The starting design was an 87-residue minibinder set against a bacterial HicB family antitoxin, part of a type II toxin-antitoxin system.

Target sequence: MSSLHLTADLGFKNEKYHVGLSLVEFEEDNVTIIYSPALDLSGYGYTQSEAKQSFWEALHEFFRYTNNKKTLDKVLKELGWDIKGSKKKPKFNPPKDSDLVSINPLYNEIVNNKSYKVSREDVEFAY

Starting binder sequence: MLTARVLRRRDLLQVFAYDDDGRVLDQYAFKAGGGVVRLLDAKEQRVPRLSEKEVEAVREAVEAAADEIEDPDDDDFNFTSIEIEVD

Computed backbone of the complex, before any changes:
């Protein structure tokens, strides 16, 4: 199982954080899709390389948008993340993969009904 | 009110629909080519966070704006915002 490093550089004055996330890759209508169940985010491309870049842009957009709205922690909690520590130094704990299958219907659909690949990624974001 | 954020890469349109809390309510990729728009998802198995009317409103707004988004991306990679009113 290969691992990819994906980084969203937001240019904020925030601290940087790292989390390990599972990504699933599958195809629909000859388009490669890379999906993060923990973030409910997708990237799309005609090749694996394009889909990875699309996912990186999605990652950057998600963190930029939610940080600008000051809603990242709320959104992650709704996605099943556990956020501990202080407001200045939070610790972000994504949901377990086993829990994601039951709380994320799209992930459930993918793992039960599609041919897919799994990878593990270190995701860096600013908060 | 919904915000659709759209990024074009070649003939693929990557779309995110956000609520006021920044949650990704829905996500699409369309193939833009002479007005052909196509959803790439597993909606039939997914518990939708948007109503059927809201999903259609997002699709129609993105399709209507597709020609304006076709401008070459000069590496600034900025998404284009489209505000969508729902019933």
């Amino acid at each position: 199982m290969s691992s990819l490093h994906l980084t969203a550089d937001l240019g904020f004055k925030n601290e940087k954080y790292h989390v390990g996330l599972s990504l699933v890759e599958f195809e629909e209508d000859n388009v490669t899709i890379i999906y993060s169940p923990a973030l409910d985010l997708s990237g799309y491309g005609y090749t694996q390389s394009e889909a990875k870049q699309s996912f990186w842009e999605a990652l950057h957009e998600f963190f930029r948008y939610t940080n600008n709205k000051k809603t990242l922690d709320k959104v992650l909690k709704e996605l099943g993340w556990d956020i501990k520590g202080s407001k200045k130094k939070p610790k972000f704990n994504p949901p377990k993969d086993s829990d994601l299958v039951s709380i994320n219907p799209l992930y459930n659909e993918i793992v039960n009904n599609k041919s897919y690949k799994v990878s593990r990624e270190d995701v860096e974001f600013a908060y | 009110m919904l915000t659709a954020r759209v990024l074009r890469r070649r003939d693929l349109l990557q779309v995110f629909a956000y609520d006021d809390d920044g949650r990704v309510l829905d996500q699409y990729a369309f193939k833009a080519g002479g007005g052909v728009v196509r959803l790439l998802d597993a909606k039939e198995q997914r518990v939708p966070r948007l109503s059927e009317k809201e999903v259609e409103a997002v699709r129609e707004a993105v399709e209507a704006a597709a020609d304006e988004i076709e401008d070459p991306d000069d590496d600034d990679f900025n998404f284009t915002s489209i505000e969508i009113e729902v019933d």

Every structure and binding effect described here was predicted by computation, and none was measured.

The binder laid three strands across the target's helices and strands. Its F16, Y18 and V24 rested on target L41, A58, F62 and Y65, while its L12, Q14 and A29 covered target Y44 and Y46. Binder Q14 and Q27 hydrogen-bonded to the target backbone at S42, and binder R5, R10 and R49 formed salt bridges with target E61, E50 and D40, respectively. This design was the first incumbent, the running best on which each round was built and against which it was judged.

The first round changed K to P at position 31, in the binder's third strand, and predicted binding was unchanged. The lysine had hydrogen-bonded to the backbone of target D29, whereas proline leaned against target Y46. One contact may have offset the other, and the lysine stayed.

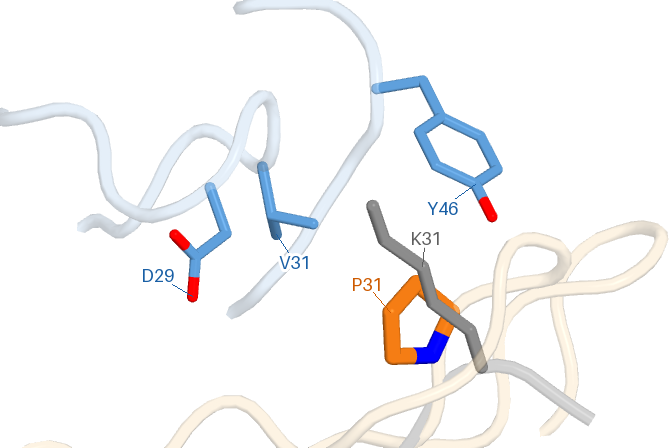
K to P at position 31 near target D29, V31 and Y46, with the old side chain gray, the new one orange and target residues blue. These views use one predicted model apiece and draw its polar contacts as dashes; the discussion ignores those that don't recur across predictions.

With R to D at position 46, in a binder loop, predicted affinity held about level. The arginine had only grazed target D40 and P105, and aspartate found no lasting partner. Although binder V24 also lost touch with target F62, the charge reversal apparently cost little in this design. It was not kept.

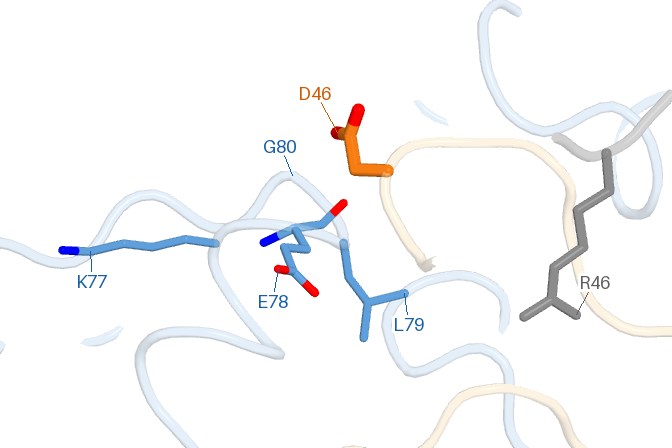
R to D at position 46, with the old binder overlaid on the new pose, near target K77, E78, L79 and G80.

Round three combined F to Y at position 30, in the third strand, with D to F at position 75, in a loop, and the pair was predicted to improve binding. Neither position held a steady target contact before or after, and the one new encounter put binder R23 near the similarly charged target K74. The contacts did not explain the gain, nor could either mutation be credited alone. Both entered the incumbent.

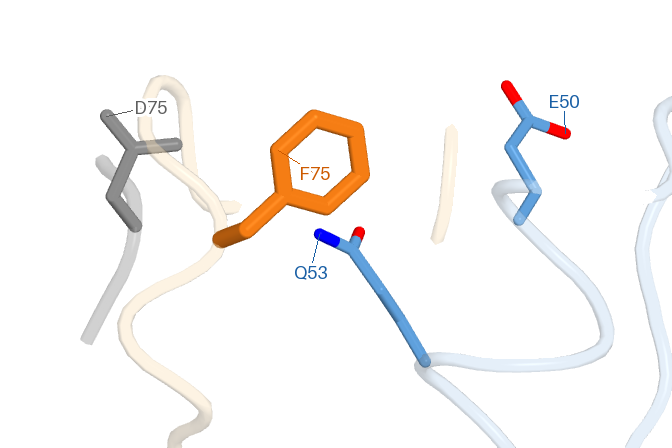
D to F at position 75, with the old binder overlaid on the new pose, near target E50 and Q53.

A to E at position 29, in the third strand, was computed to be unfavorable. Both side chains lay against target Y44, but with glutamate, binder L12 left target V31 and binder K31 lost its bond to target D29. A new backbone hydrogen bond from binder G22 to target T71 did not compensate. A longer, charged group probably fitted poorly on the aromatic ring, and alanine remained.

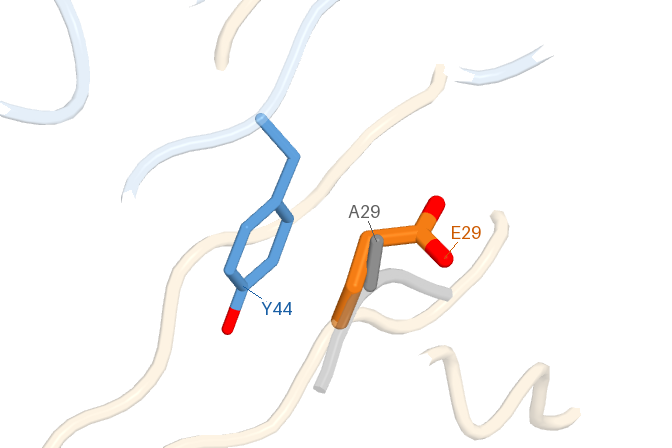
A to E at position 29, beside target Y44.

Predicted affinity fell with F to T at position 16, in the second strand. Phenylalanine had rested on target A58, while threonine made no stable contact, and binder L12 again parted from target V31. The small polar residue seemed unable to fill this hydrophobic site, so it was discarded.

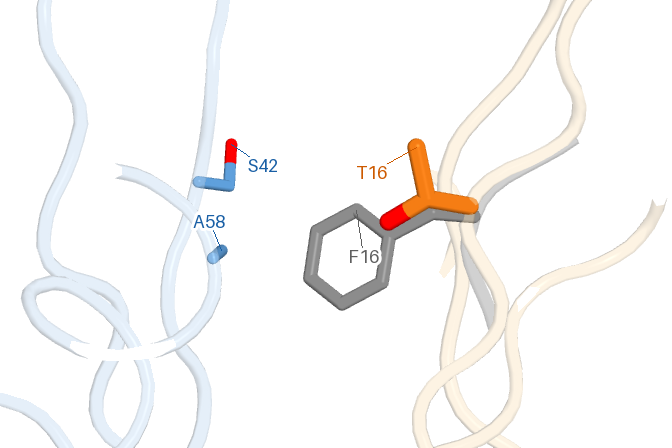
F to T at position 16, near target S42 and A58.

In round six, R to I at position 10 made predicted binding much weaker. This loop arginine had lain against target Y46 and formed a salt bridge with target E50. Isoleucine has neither the reach nor the charge to do both, which may be why the mutant could not be placed on the target with confidence. Arginine was retained.

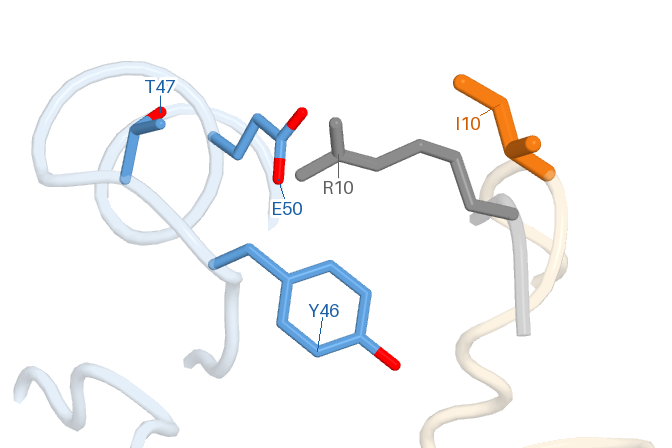
R to I at position 10, near target Y46, T47 and E50.

K to P at position 31 returned, now alongside Y30 and F75, and was predicted to impair binding severely. The bond to the backbone of target D29 vanished, and this time proline scarcely reached target Y46. Binder D11 also came away from target Y46, and binder L12 from target V31 and G45. Proline's effect appeared to depend on its surroundings: here it offered little in exchange and loosened the neighboring contacts. It was rejected.

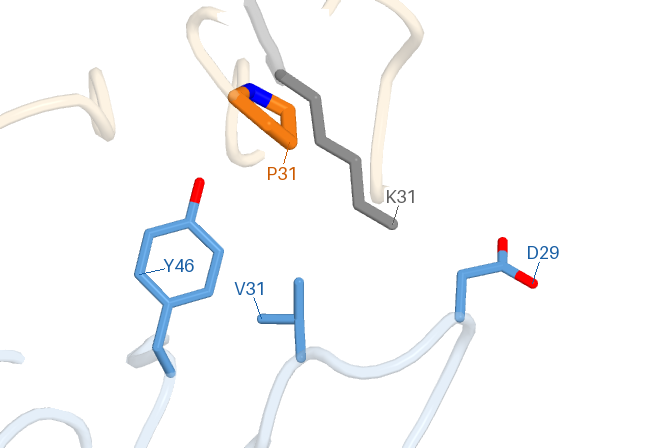
K to P at position 31, near target D29, V31 and Y46.

Q to K at position 27, in the third strand, left predicted binding about the same. Glutamine had touched target L41 and S42 and hydrogen-bonded to the S42 backbone. Lysine still touched L41 but turned to target D40, making a salt bridge and a backbone hydrogen bond. The exchange looked even, and the incumbent stood.

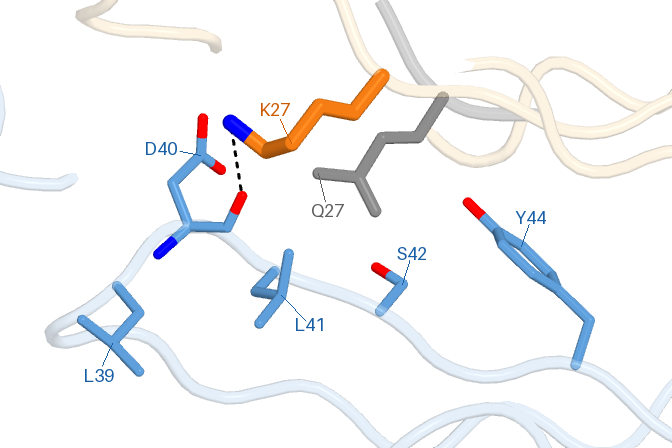
Q to K at position 27, near target D40, L41, S42 and Y44.

Round nine paired Q to V at position 27 with F to N at position 77, and together they were computed to be neutral. Valine merely brushed target L41, S42 and Y44, and the loop asparagine gave up phenylalanine's contact with target E57. New hydrogen bonds, from the binder's D19 backbone to target Y65 and from binder R46 to the target's L79 backbone, may have balanced those losses. Neither mutation was carried forward.

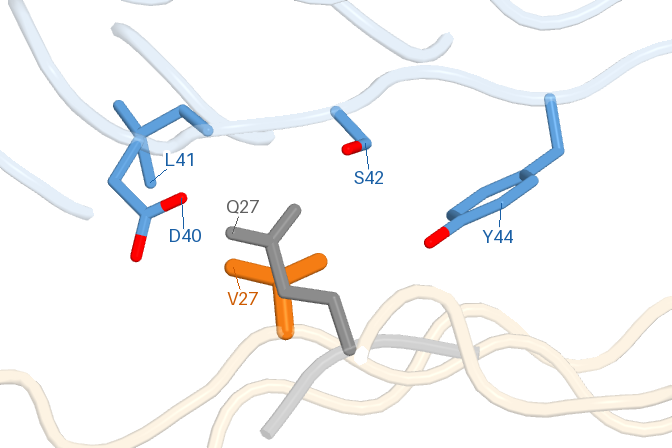
Q to V at position 27, near target D40, L41, S42 and Y44.

Predicted affinity rose with Y to R at position 28, in the third strand. Tyrosine had only skimmed target Y44, and arginine had no steady partner, so the benefit was probably indirect. Binder K31 settled against target Y46, binder L40 reached target V31, and binder R38 formed a salt bridge with target D29. This design became the incumbent.

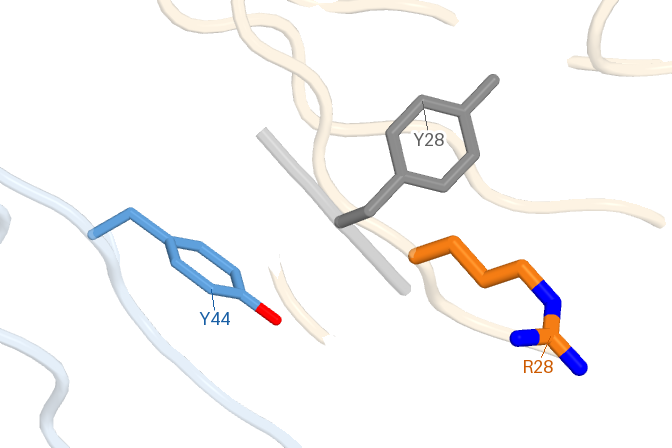
Y to R at position 28, near target Y44.

After E to Q at position 44, in the binder's first helix, predicted binding was essentially unchanged. Glutamate had made no lasting contact, and glutamine came only faintly into touch with target Y35 and L106. Removing the charge seemed to bring no advantage, and glutamate stayed.

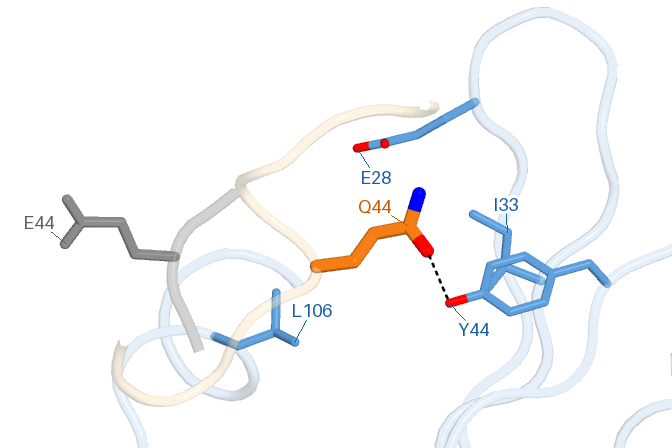
E to Q at position 44, with the old binder overlaid on the new pose, near target E28, I33, Y44 and L106.

Round twelve introduced K to P at position 43, in the same helix, and predicted binding was stronger. Lysine had lain against target L106 and E109, whereas proline sat on target Y44. Binder Q45 now met target E109, and binder R46 gained a salt bridge with target D40 and a hydrogen bond to target S42. Proline suits both the first turn of a helix and an aromatic neighbor, and it may have reseated this segment. The mutation joined the incumbent.

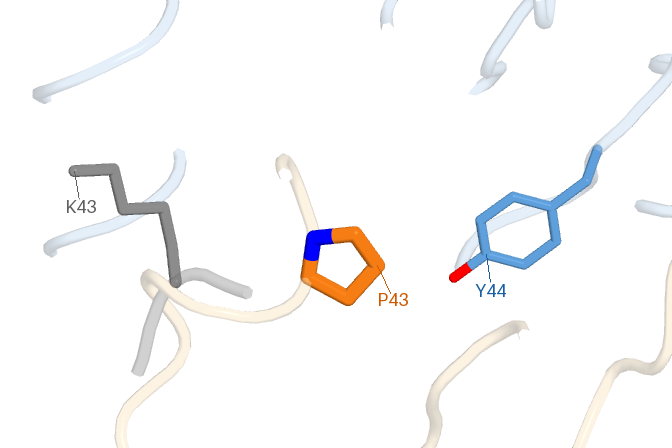
K to P at position 43, with the old binder overlaid on the new pose, beside target Y44.

R to P at position 23, in the loop before the third strand, was computed to be strongly unfavorable. A salt bridge with target E78 gave way to packing and a backbone hydrogen bond at target T71, and the binder shifted. Its loop backbone gained bonds to target Y65 and K69, but binder R5, L12 and F16 lost target Y65, Y44 and L41, respectively. The loop seemed to gain its hold at the strands' expense, and arginine was kept.

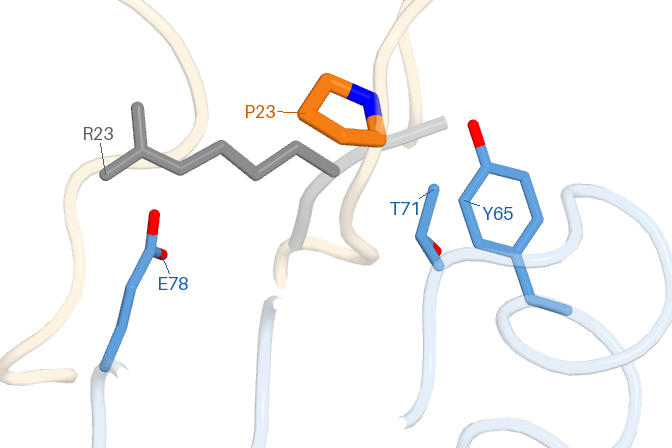
R to P at position 23, near target Y65, T71 and E78.

Predicted affinity fell sharply with D to R at position 26, in the third strand. Neither residue engaged the target steadily, yet binder A42, Q45 and R46 lost contacts with target E28, E109 and S42, respectively. No direct contact accounted for this, though the aspartate may have helped position that segment from within the binder. The incumbent was retained.

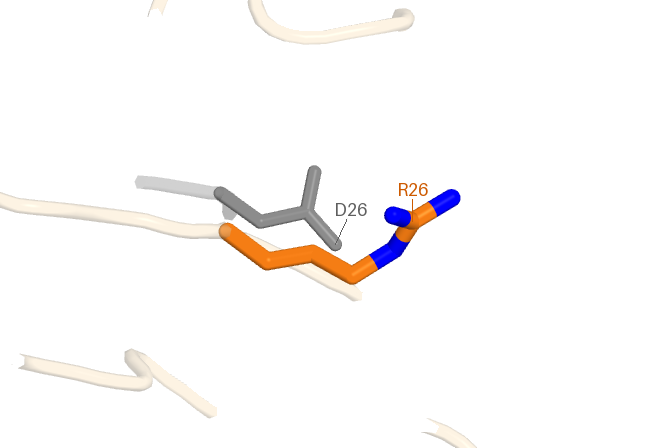
D to R at position 26, with no target residue close enough to be drawn.

E to Q at position 44 was tried again, now next to P43, and predicted binding was reduced. Glutamate had no steady partner and glutamine just grazed target L106, while binder A42 lost target E28 and binder R46 lost its bond to target S42. Glutamate may have mattered only once the helix had been reseated, and it remained.

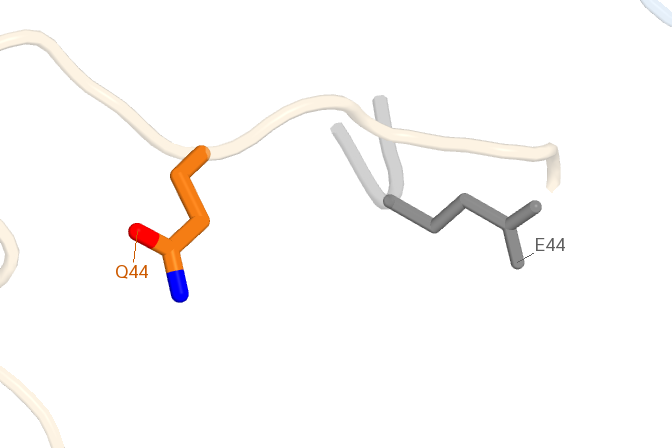
E to Q at position 44, with the old binder overlaid on the new pose.

Q to G at position 27 was predicted to impair binding greatly. The contact with target L41 and the bond to the target's S42 backbone disappeared, leaving a faint touch on target Y44. Binder Q14 switched from the backbone of target S54 to that of S42, while binder F16 lost target F62 and binder Q45 lost target E109. Since lysine had been tolerated, as had valine within a pair, the likely cause was the loss of side-chain bulk and strand rigidity. Glycine was not adopted.

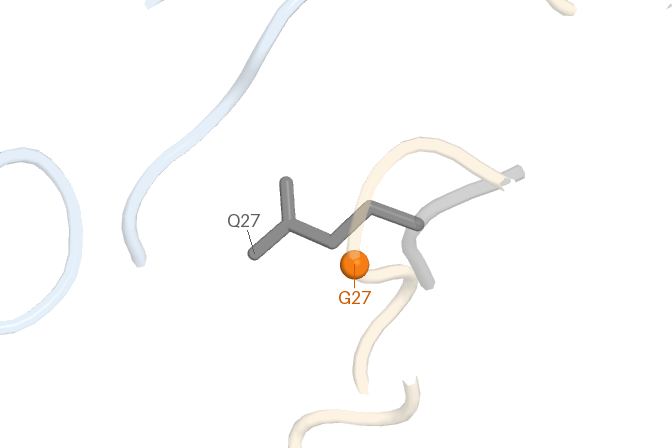
Q to G at position 27, with the old binder overlaid on the new pose.

The best design overall came from round twelve and carried R28, Y30, P43 and F75. Its interface was modelled with confidence, and its predicted binding was much stronger than that of the start.

Final binder sequence: MLTARVLRRRDLLQVFAYDDDGRVLDQRAYKAGGGVVRLLDAPEQRVPRLSEKEVEAVREAVEAAADEIEDPDDFDFNFTSIEIEVD

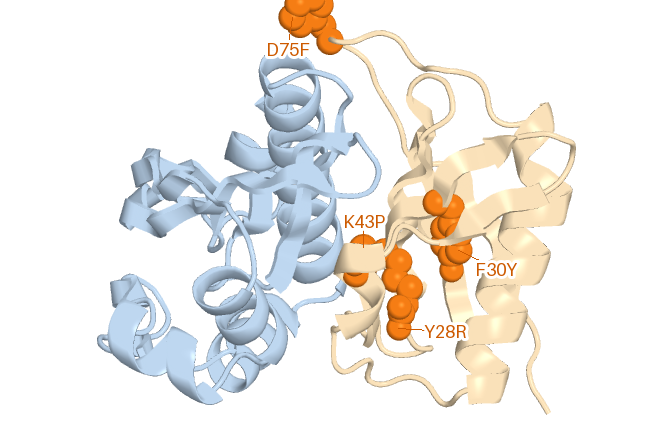
The final complex, with the target pale blue, the binder pale orange and the side chains that differ from the start as orange spheres.

Taken together, the predictions favored a large hydrophobic residue at binder position 16, facing target L41, A58 and F62, and nonpolar cover for target Y44 from binder L12, a small A29 and P43. They favored long, positive side chains toward the target's acidic rim, with binder R10 at E50, R23 at E78 and K31 at D29. Position 27 needed a side chain, though not necessarily glutamine. Away from direct contact, they preferred R28, the Y30 and F75 pair, and the original D26 and E44. They argued against isoleucine at binder position 10, threonine at 16, arginine at 26, glycine at 27, glutamate at 29 and proline at 23 or 31, and against assuming that a mutation neutral in one design would stay neutral in the next.